# Refining an antibody Fv against an archaeal winged helix-turn-helix domain

The target was an ArnR1-like winged helix-turn-helix domain-containing protein from Archaea. The binder was an antibody Fv, one heavy-chain and one light-chain variable domain. Residues are numbered sequentially along each chain, not by an antibody scheme.

Target sequence: MTRSKSPPPSKAAERLMEYLDIIKMAQDQRGKALWYDIYRRAGNQYQTDSMIQYLQDNGLIGGNKEEGYHMTEKGHTWHDILKKHRDLVGVLTRELSGDRRKEW

Starting binder, heavy chain then light chain: VH: QVQLVQSGAEVKKPGASVKLSCKASGYNFLHYHIHWVRQAPGQSLEWLGWINFKFDEEQYSQKFQDRVTITRDTSARTSYMELSSLRSGDTAVYFCARNDDENSSPAFQYWGKGTLVTVSS VL: DIQMTQSPDSLAVSLGERATINCKSSQSLQDDFDGFAGLAWYQQKPGQPPKVLIYWTSRRASGVPDRFSASGSGTDFTLTISSLQAADVAVYYCHQAFNDVQTFGQGTKVEIK

Backbone model:
């Protein structure tokens, strides 16, 4: 079987959720996240720039380094959807794994 | 508009130190790193390190970390790079550079004109 | 550190012909999720600082003619000039910014045959 070139859908959703959480946590009270505030949460320059480029390419954030970044309406909508998905998966996982001794 | 203005050429003897400057204008320098890169005659580009103006944090190339110090003066909108224990192999043009603001990428869109440092006995 | 190796070291191409430059890294320049490789290409002419041509492996910087294209992933990257012009005589460098230490290839000199 050929190896997958991209992560499974659930891992992709988790990574995207992590990206959007970082933007949200980096925002000031006016909803602007400066590049450096994102960088401090992402850990390094490459991760910061690749994350921002990915979010911009998908229309989830707008802005630039000079003015700061903000979530678009699409970004907020996807963030809400992903949070609901994560919450639902968490509920179902706890219900289904109430007996963690089943199988691996 | 974005400009990076560098100090003038330097001639030094082996064992001395040199301190170069890079003055930023036309953008909010607190939002960006300044990178330092050198190029010996006929040779490739070598990255020395970067500095963050907002938090005064820096990172250095492993090759140079024992001899290079990158600093900043926020009120002067200037980064400095000091290289100590100079040797003839340190003869090079030293550039400062900044990343792009429109395309969130690590590529260096803006460069100073460079400062020639000549190390000779 | 990530080693960056370009080939060839020099290249002579007739006007209007294709020039191809390769760059290979000692390890992958991308993670698994977003697929962005931290790889850029620069053009440098004598007495000038480098000028960015390509960022994120394949994206042309503003003002760069479309005869410049680039591709690659992982460890193998290519810059192509589809129809060489006199203004394209320069040295070309690849640049990785995937980890903390950034490195450049040794350069490829492009000349008119």

All the structures and outcomes described here were computed by models; none was measured at the bench.

## The site

The modelled site was mostly helical. The heavy chain covered target residues W35 to R40 and reached the loop residues K65 and E66. There, heavy-chain K54 paired with target D37, and heavy-chain E57 with target R40. The light chain sat over target A12, R15 and Y19 on one side and Y46 to D57 on the other. Light-chain D31 formed a salt bridge with target R15, light-chain F33 lay in a largely greasy patch that included A12 and Y54, and light-chain W56 covered Y46, S50 and Q53.

Each variant below was compared with the parent sequence, meaning the best design up to that point.

## Light-chain D34F

Light-chain D34, in CDR-L1, hydrogen-bonded to target Y19 and S50 and rested against Y54. The replacement exchanged a small acid for a large, apolar aromatic ring.

Binding affinity following D34F turned out higher in the prediction, and the change was carried forward. F34 gave up both hydrogen bonds but made contact with Y19, Y46, S50, M51 and Y54. The likely reason is that an aromatic ring suits this tyrosine-rich pocket better than a charged group does.

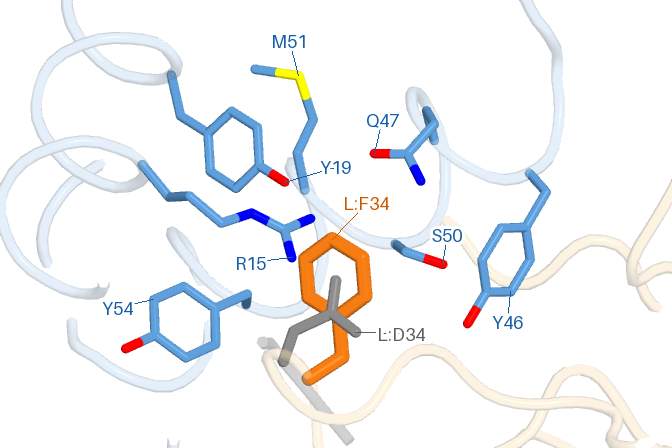
Close-up of light-chain D34F, with the old side chain in gray, the new one in orange and target residues including Y19, S50, M51 and Y54 in blue. Each close-up shows one of several predicted models, with close polar atoms joined by dashes; the text counts only contacts that most of the models share.

## Heavy-chain P106A

Heavy-chain P106, in CDR-H3, sat at the edge of the interface, with only marginal contact to target Q45 and D49. Alanine is smaller and lacks proline's ring.

Applied to this binder, P106A was predicted to be detrimental to binding the target, so the parent sequence stayed. A106 kept the same slight contacts, while hydrogen bonds from heavy-chain N28 and H31 to the E66 and K65 region were lost. The local contacts don't explain the result; proline may have helped to hold the loop's shape.

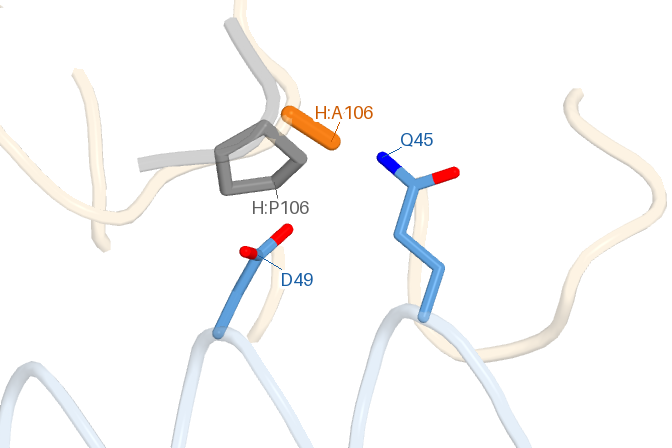
Close-up of heavy-chain P106A with target residues Q45 and D49.

## Heavy-chain Y32W with light-chain L29F

Heavy-chain Y32, in CDR-H1, lay against target K65 and E66 and hydrogen-bonded to E66. Light-chain L29, in CDR-L1, only grazed target Y46. Both replacements introduced larger aromatic groups.

The double variant looked like neither a better nor a worse binder than the parent sequence, as predicted, and it was not carried forward. W32 kept its contact with K65 and gained a backbone hydrogen bond to Y36, but lost its contacts with E66. F29 still only grazed Y46. Gains and losses may have offset each other, though the pair cannot be separated.

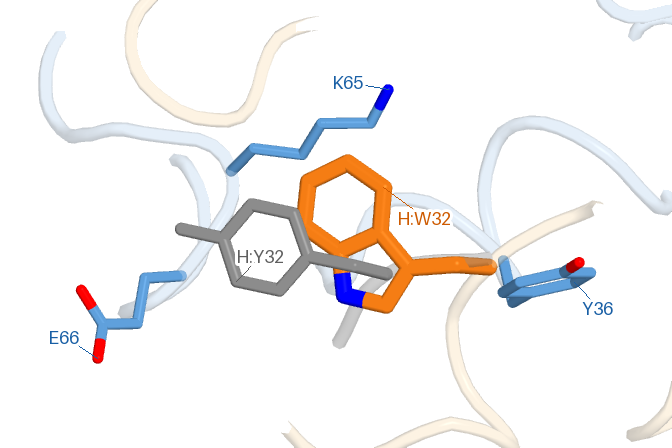
Close-up of heavy-chain Y32W with target residues Y36, K65 and E66.

## Heavy-chain H31Y

Heavy-chain H31, in CDR-H1, touched target L34, and its side chain hydrogen-bonded to the backbone of K65 and E66. Tyrosine offered a larger aromatic surface.

With H31Y, the binder was predicted to bind the target just as strongly, and the parent sequence was retained. Y31 kept L34 and rested against E66, but both hydrogen bonds disappeared. Added aromatic contact probably made up for the lost polar ones.

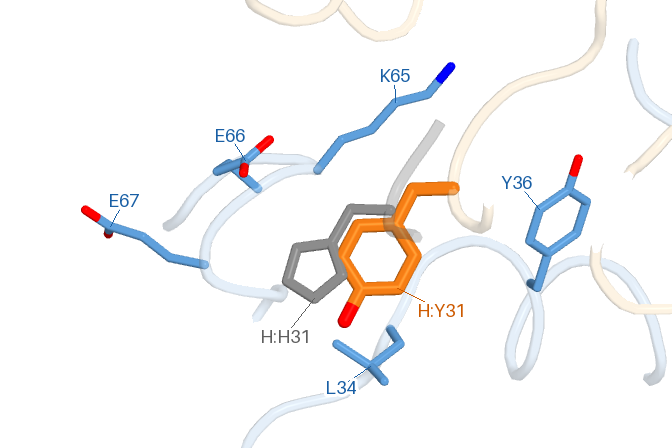
Close-up of heavy-chain H31Y with target residues including L34, K65 and E66.

## Heavy-chain P106H

This variant returned to heavy-chain P106 and its marginal contacts with target Q45 and D49, this time installing a polar, aromatic histidine.

Binding affinity following P106H turned out lower in the prediction, and the replacement was dropped. H106 still made only slight contact with Q45 and D49, and neighboring S104 lost its hydrogen bond to the backbone of D49. As with alanine here, the direct contacts say little, and a loop that prefers proline remains a plausible inference.

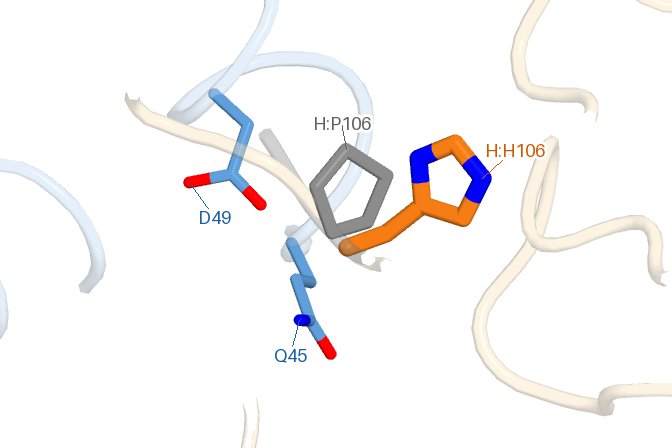
Close-up of heavy-chain P106H with target residues Q45 and D49.

## Light-chain Q30E with light-chain F34G

Light-chain Q30 only brushed target Y46. Light-chain F34 filled the pocket formed by target Y19, Y46, S50, M51 and Y54. One replacement added a negative charge; the other removed a whole side chain.

Applied to this binder, the pair was predicted to be strongly detrimental to binding the target, and neither change was kept. The model gave no reliable placement for the variant, so its contacts cannot be read. Losing the aromatic ring is a likely contributor, but Q30E was never tested alone.

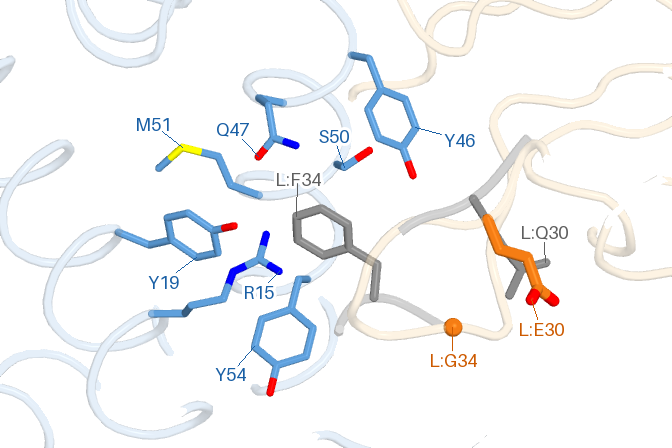
Close-up of light-chain F34G and Q30E, the variant laid onto the earlier design's pose, with target residues including Y19, Y46, S50 and Y54.

## Light-chain F34Y

Light-chain F34 was again in contact with target Y19, Y46, S50, M51 and Y54. Tyrosine kept the ring and added a hydroxyl group.

The F34Y variant looked like a worse binder than the parent sequence in the model's ranking, and F34 stayed. Y34 preserved every one of those contacts and even gained hydrogen bonds to Y19 and Q47. The contacts therefore don't explain the drop; a cost for placing a polar hydroxyl there is only a possibility.

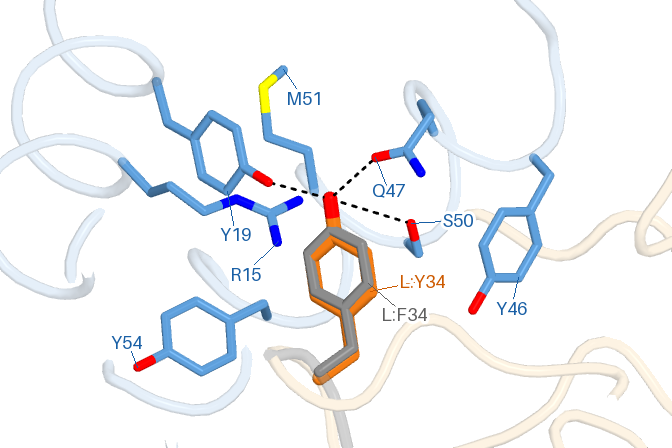
Close-up of light-chain F34Y with target residues including Y19, Y46, Q47 and Y54.

## Heavy-chain H33P

Heavy-chain H33, in CDR-H1, lay against target W35 and Y36 and hydrogen-bonded to Y36. Proline is smaller, apolar and conformationally restricted.

With H33P, the binder was predicted to bind the target more strongly, and the variant became the new parent sequence. P33 touched only Y36, so the gain did not come from added contacts. A more rigid loop, better prepared for binding, is one plausible reason.

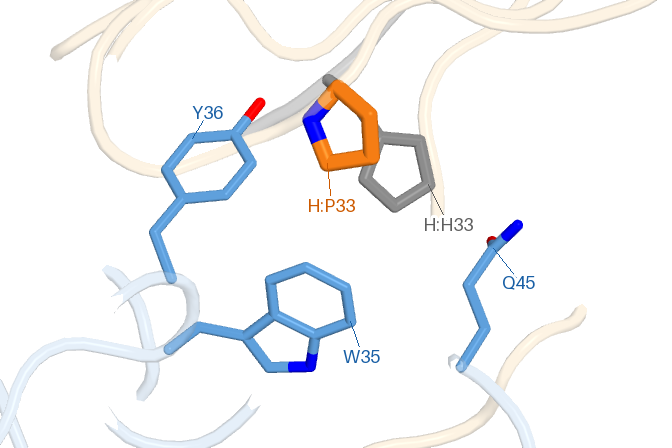
Close-up of heavy-chain H33P with target residues W35, Y36 and Q45.

## Heavy-chain N103T

Heavy-chain N103, in CDR-H3, rested against target Q53. Threonine is of similar size but carries a methyl group and a hydroxyl in place of the amide.

Predicted binding affinity following N103T turned out unchanged, and the replacement was not carried forward. T103 made only slight contact with Q53 and K65, while neighboring S104 picked up contact and hydrogen bonds with Q53. That exchange may account for the even result.

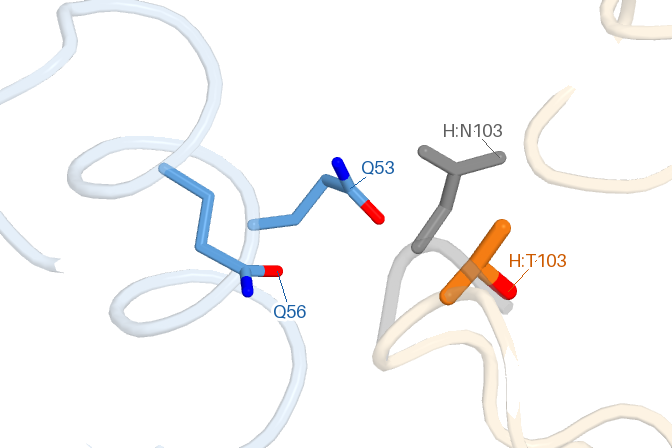
Close-up of heavy-chain N103T with target residues Q53 and Q56.

## Light-chain F34H

Light-chain F34 still occupied the pocket of target Y19, Y46, S50, M51 and Y54. Histidine is aromatic too, but smaller and more polar.

Applied to this binder, F34H was predicted to be neutral for binding the target, and phenylalanine was kept. H34 held on to Y19, S50 and Y54, added a hydrogen bond to S50, and lost Y46 and M51. The new polar contact probably offset the smaller contact surface.

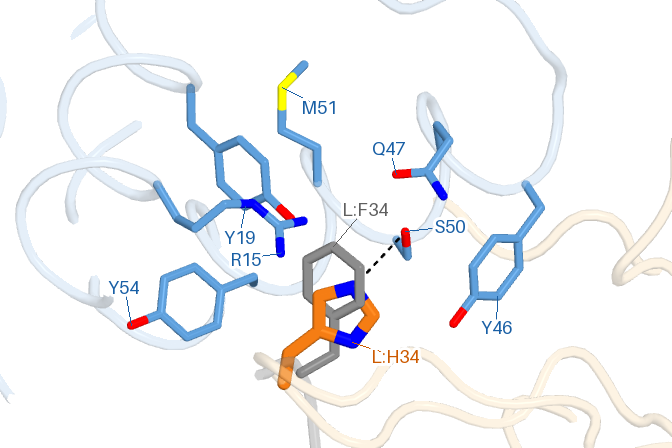
Close-up of light-chain F34H with target residues including Y19, S50, M51 and Y54.

## Heavy-chain F53I

Heavy-chain F53, in CDR-H2, met the target through a backbone hydrogen bond to Y36. Isoleucine changed the side chain from aromatic to aliphatic.

The F53I variant looked like neither a better nor a worse binder than the parent sequence, again as predicted, and it was set aside. I53 kept the same backbone hydrogen bond, which does not depend on the side chain's identity; that probably explains the tolerance.

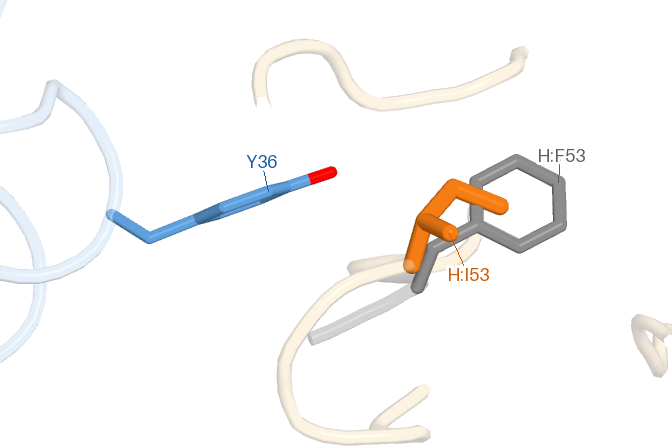
Close-up of heavy-chain F53I with target residue Y36.

## Heavy-chain K54R

Heavy-chain K54, in CDR-H2, lay along target Y36 and formed a salt bridge with D37. Arginine preserved the positive charge on a larger side chain.

With K54R, the binder was predicted to bind the target just as strongly, so lysine remained. R54 reproduced both contacts. Positive charge opposite D37 seems to be the shared feature, with no added benefit from arginine.

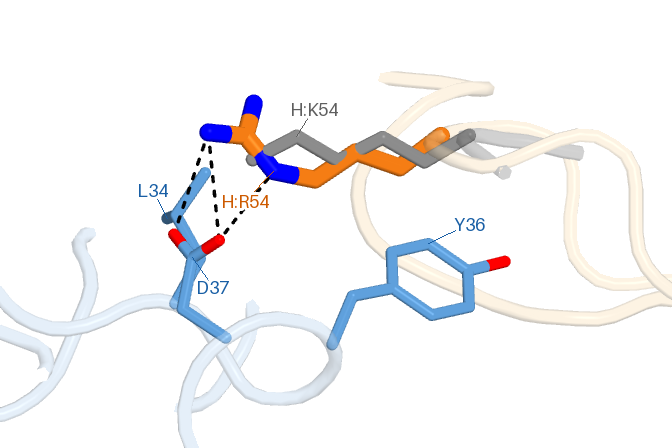
Close-up of heavy-chain K54R with target residues L34, Y36 and D37.

## Light-chain D31F

Light-chain D31, in CDR-L1, formed a salt bridge with target R15. Phenylalanine exchanged that charge for an apolar ring.

Binding affinity following D31F turned out lower in the prediction, and D31 was retained. F31 turned up against Y46 instead, and light-chain F33 lost contact with A12 and Y19. The likely reason is the loss of a negative charge facing R15.

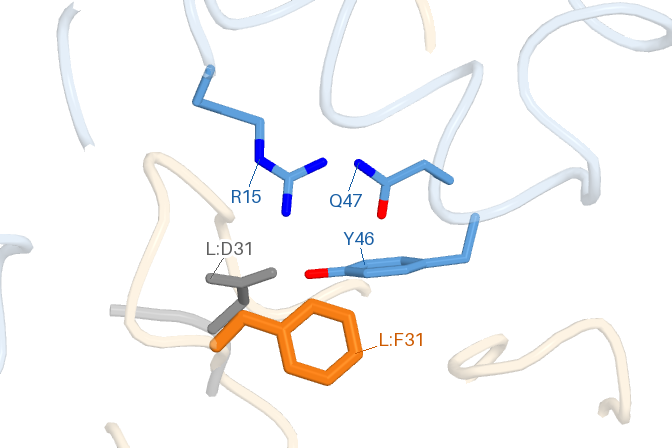
Close-up of light-chain D31F with target residues R15, Y46 and Q47.

## Heavy-chain F55Y with light-chain Q102H

Heavy-chain F55, in CDR-H2, lay against target Y36 and R40. Light-chain Q102, in CDR-L3, had only slight contact with target Q45. The first replacement added a hydroxyl to a ring; the second exchanged an amide for an imidazole.

Applied to this binder, the pair was predicted to be beneficial for binding the target, and both changes were carried forward. Y55 kept its earlier contacts and gained hydrogen bonds to D37 and R40, while H102 remained marginal. Those new polar contacts are a plausible source of the gain, though the two changes were never separated.

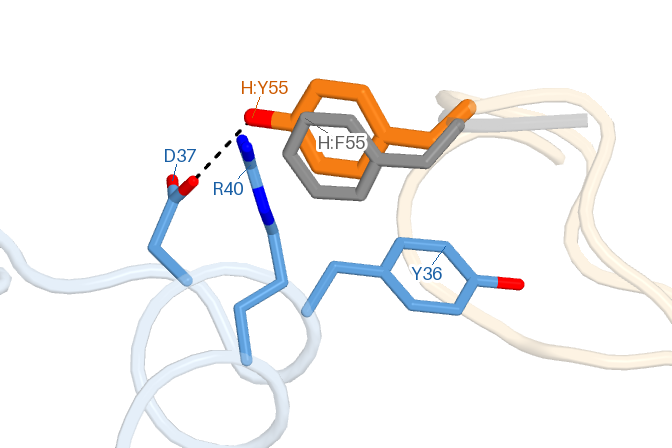
Close-up of heavy-chain F55Y with target residues Y36, D37 and R40.

## Light-chain D100A

Light-chain D100, in CDR-L3, touched target N44 and Q45, and its side chain hydrogen-bonded to the backbone of Q45 and Y46. Alanine could not make those hydrogen bonds.

The D100A variant looked like a worse binder than the parent sequence, by prediction, and was rejected. A100 had no lasting contact with the target. Loss of the polar side chain is the simplest explanation.

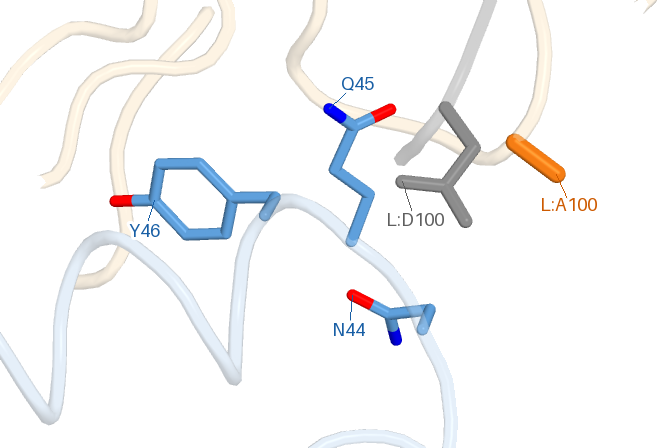
Close-up of light-chain D100A with target residues N44, Q45 and Y46.

## Heavy-chain P33A with light-chain F33E

Heavy-chain P33 lay against target Y36. Light-chain F33 was in contact with target A12, R15, Y19 and Y54. The variant placed a flexible alanine at the first position and an acid at the second.

With both replacements, the binder was predicted to bind the target less strongly, and the parent sequence stood. A33 kept Y36 and added a backbone hydrogen bond to it. E33 gained a salt bridge with R15 and a hydrogen bond to Y19, but lost A12 and Y54. Putting a charge in a partly apolar patch may have cost more than it gained, though either change could be responsible.

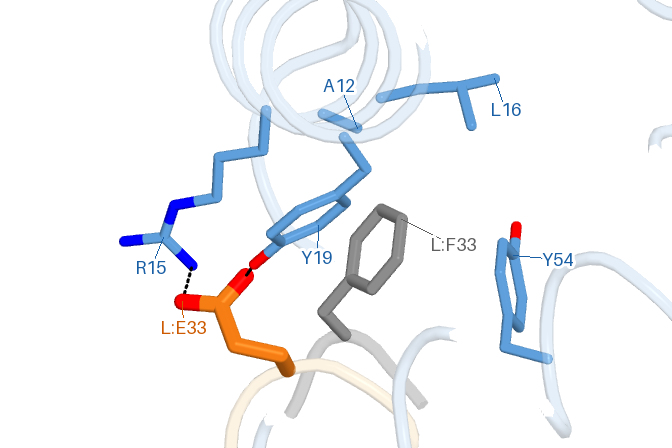
Close-up of light-chain F33E with target residues including A12, R15, Y19 and Y54.

## Light-chain F33E with light-chain F34L

Light-chain F33 again covered target A12, R15, Y19 and Y54, while its neighbor F34 touched Y19, S50, M51 and Y54. Here an acid replaced one ring and an aliphatic side chain the other.

Predicted binding affinity following the two replacements turned out much lower, and neither was kept. E33 retained only R15, now with a salt bridge, and L34 retained only S50 and Y54. Losing two adjacent aromatic rings probably weakened the contact with Y19, but the shares of the two changes are unknown.

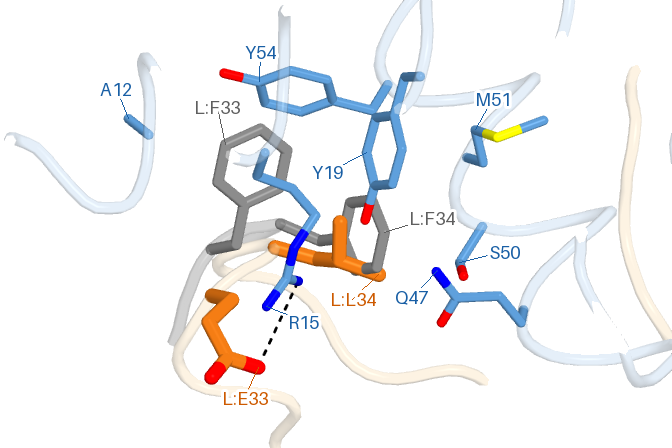
Close-up of light-chain F34L and F33E with target residues including A12, R15, Y19, S50 and Y54.

## The final design

The best design overall combined light-chain D34F, heavy-chain H33P, heavy-chain F55Y and light-chain Q102H. It was predicted to bind far better than the starting binder, with a confidently modelled interface.

Final binder, heavy chain then light chain: VH: QVQLVQSGAEVKKPGASVKLSCKASGYNFLHYPIHWVRQAPGQSLEWLGWINFKYDEEQYSQKFQDRVTITRDTSARTSYMELSSLRSGDTAVYFCARNDDENSSPAFQYWGKGTLVTVSS VL: DIQMTQSPDSLAVSLGERATINCKSSQSLQDDFFGFAGLAWYQQKPGQPPKVLIYWTSRRASGVPDRFSASGSGTDFTLTISSLQAADVAVYYCHQAFNDVHTFGQGTKVEIK

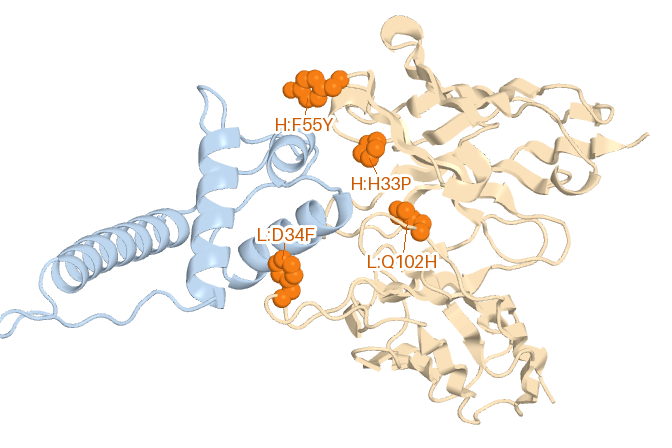
The whole final complex, with the target in pale blue, the binder in pale orange and the side chains that differ from the start as orange spheres.

## What this target wants from a binder

The predictions favor an aromatic, mostly apolar CDR-L1 against target Y19, S50, M51 and Y54. At light-chain 34, phenylalanine outranked aspartate and tyrosine, while histidine matched it; glycine and leucine appeared only in pairs that did far worse. At light-chain 33, phenylalanine is the safer choice, since glutamate appeared only in losing pairs despite its salt bridge with R15.

Charge matters at the edges. The predictions favor an acid at light-chain 31 facing target R15, and a positive side chain at heavy-chain 54 facing D37, where lysine and arginine were equivalent. Light-chain D100 is worth keeping for its hydrogen bonds to the backbone of Q45 and Y46. Tyrosine at heavy-chain 55, which can reach both D37 and R40, is favored with some doubt because it arrived together with Q102H.

Proline is favored at heavy-chain 33 over histidine, and at heavy-chain 106 over alanine and histidine, probably for loop shape rather than direct contact. Heavy-chain 31, 53 and 103 tolerated the single replacements tried, and heavy-chain 32 accepted tryptophan alongside a second change, so these positions offer room for other needs. What the predictions advise against is removing the acids at light-chain 31 and 100, stripping the aromatic rings from CDR-L1, or assuming that an extra hydrogen bond always helps: light-chain F34Y gained two and still ranked lower.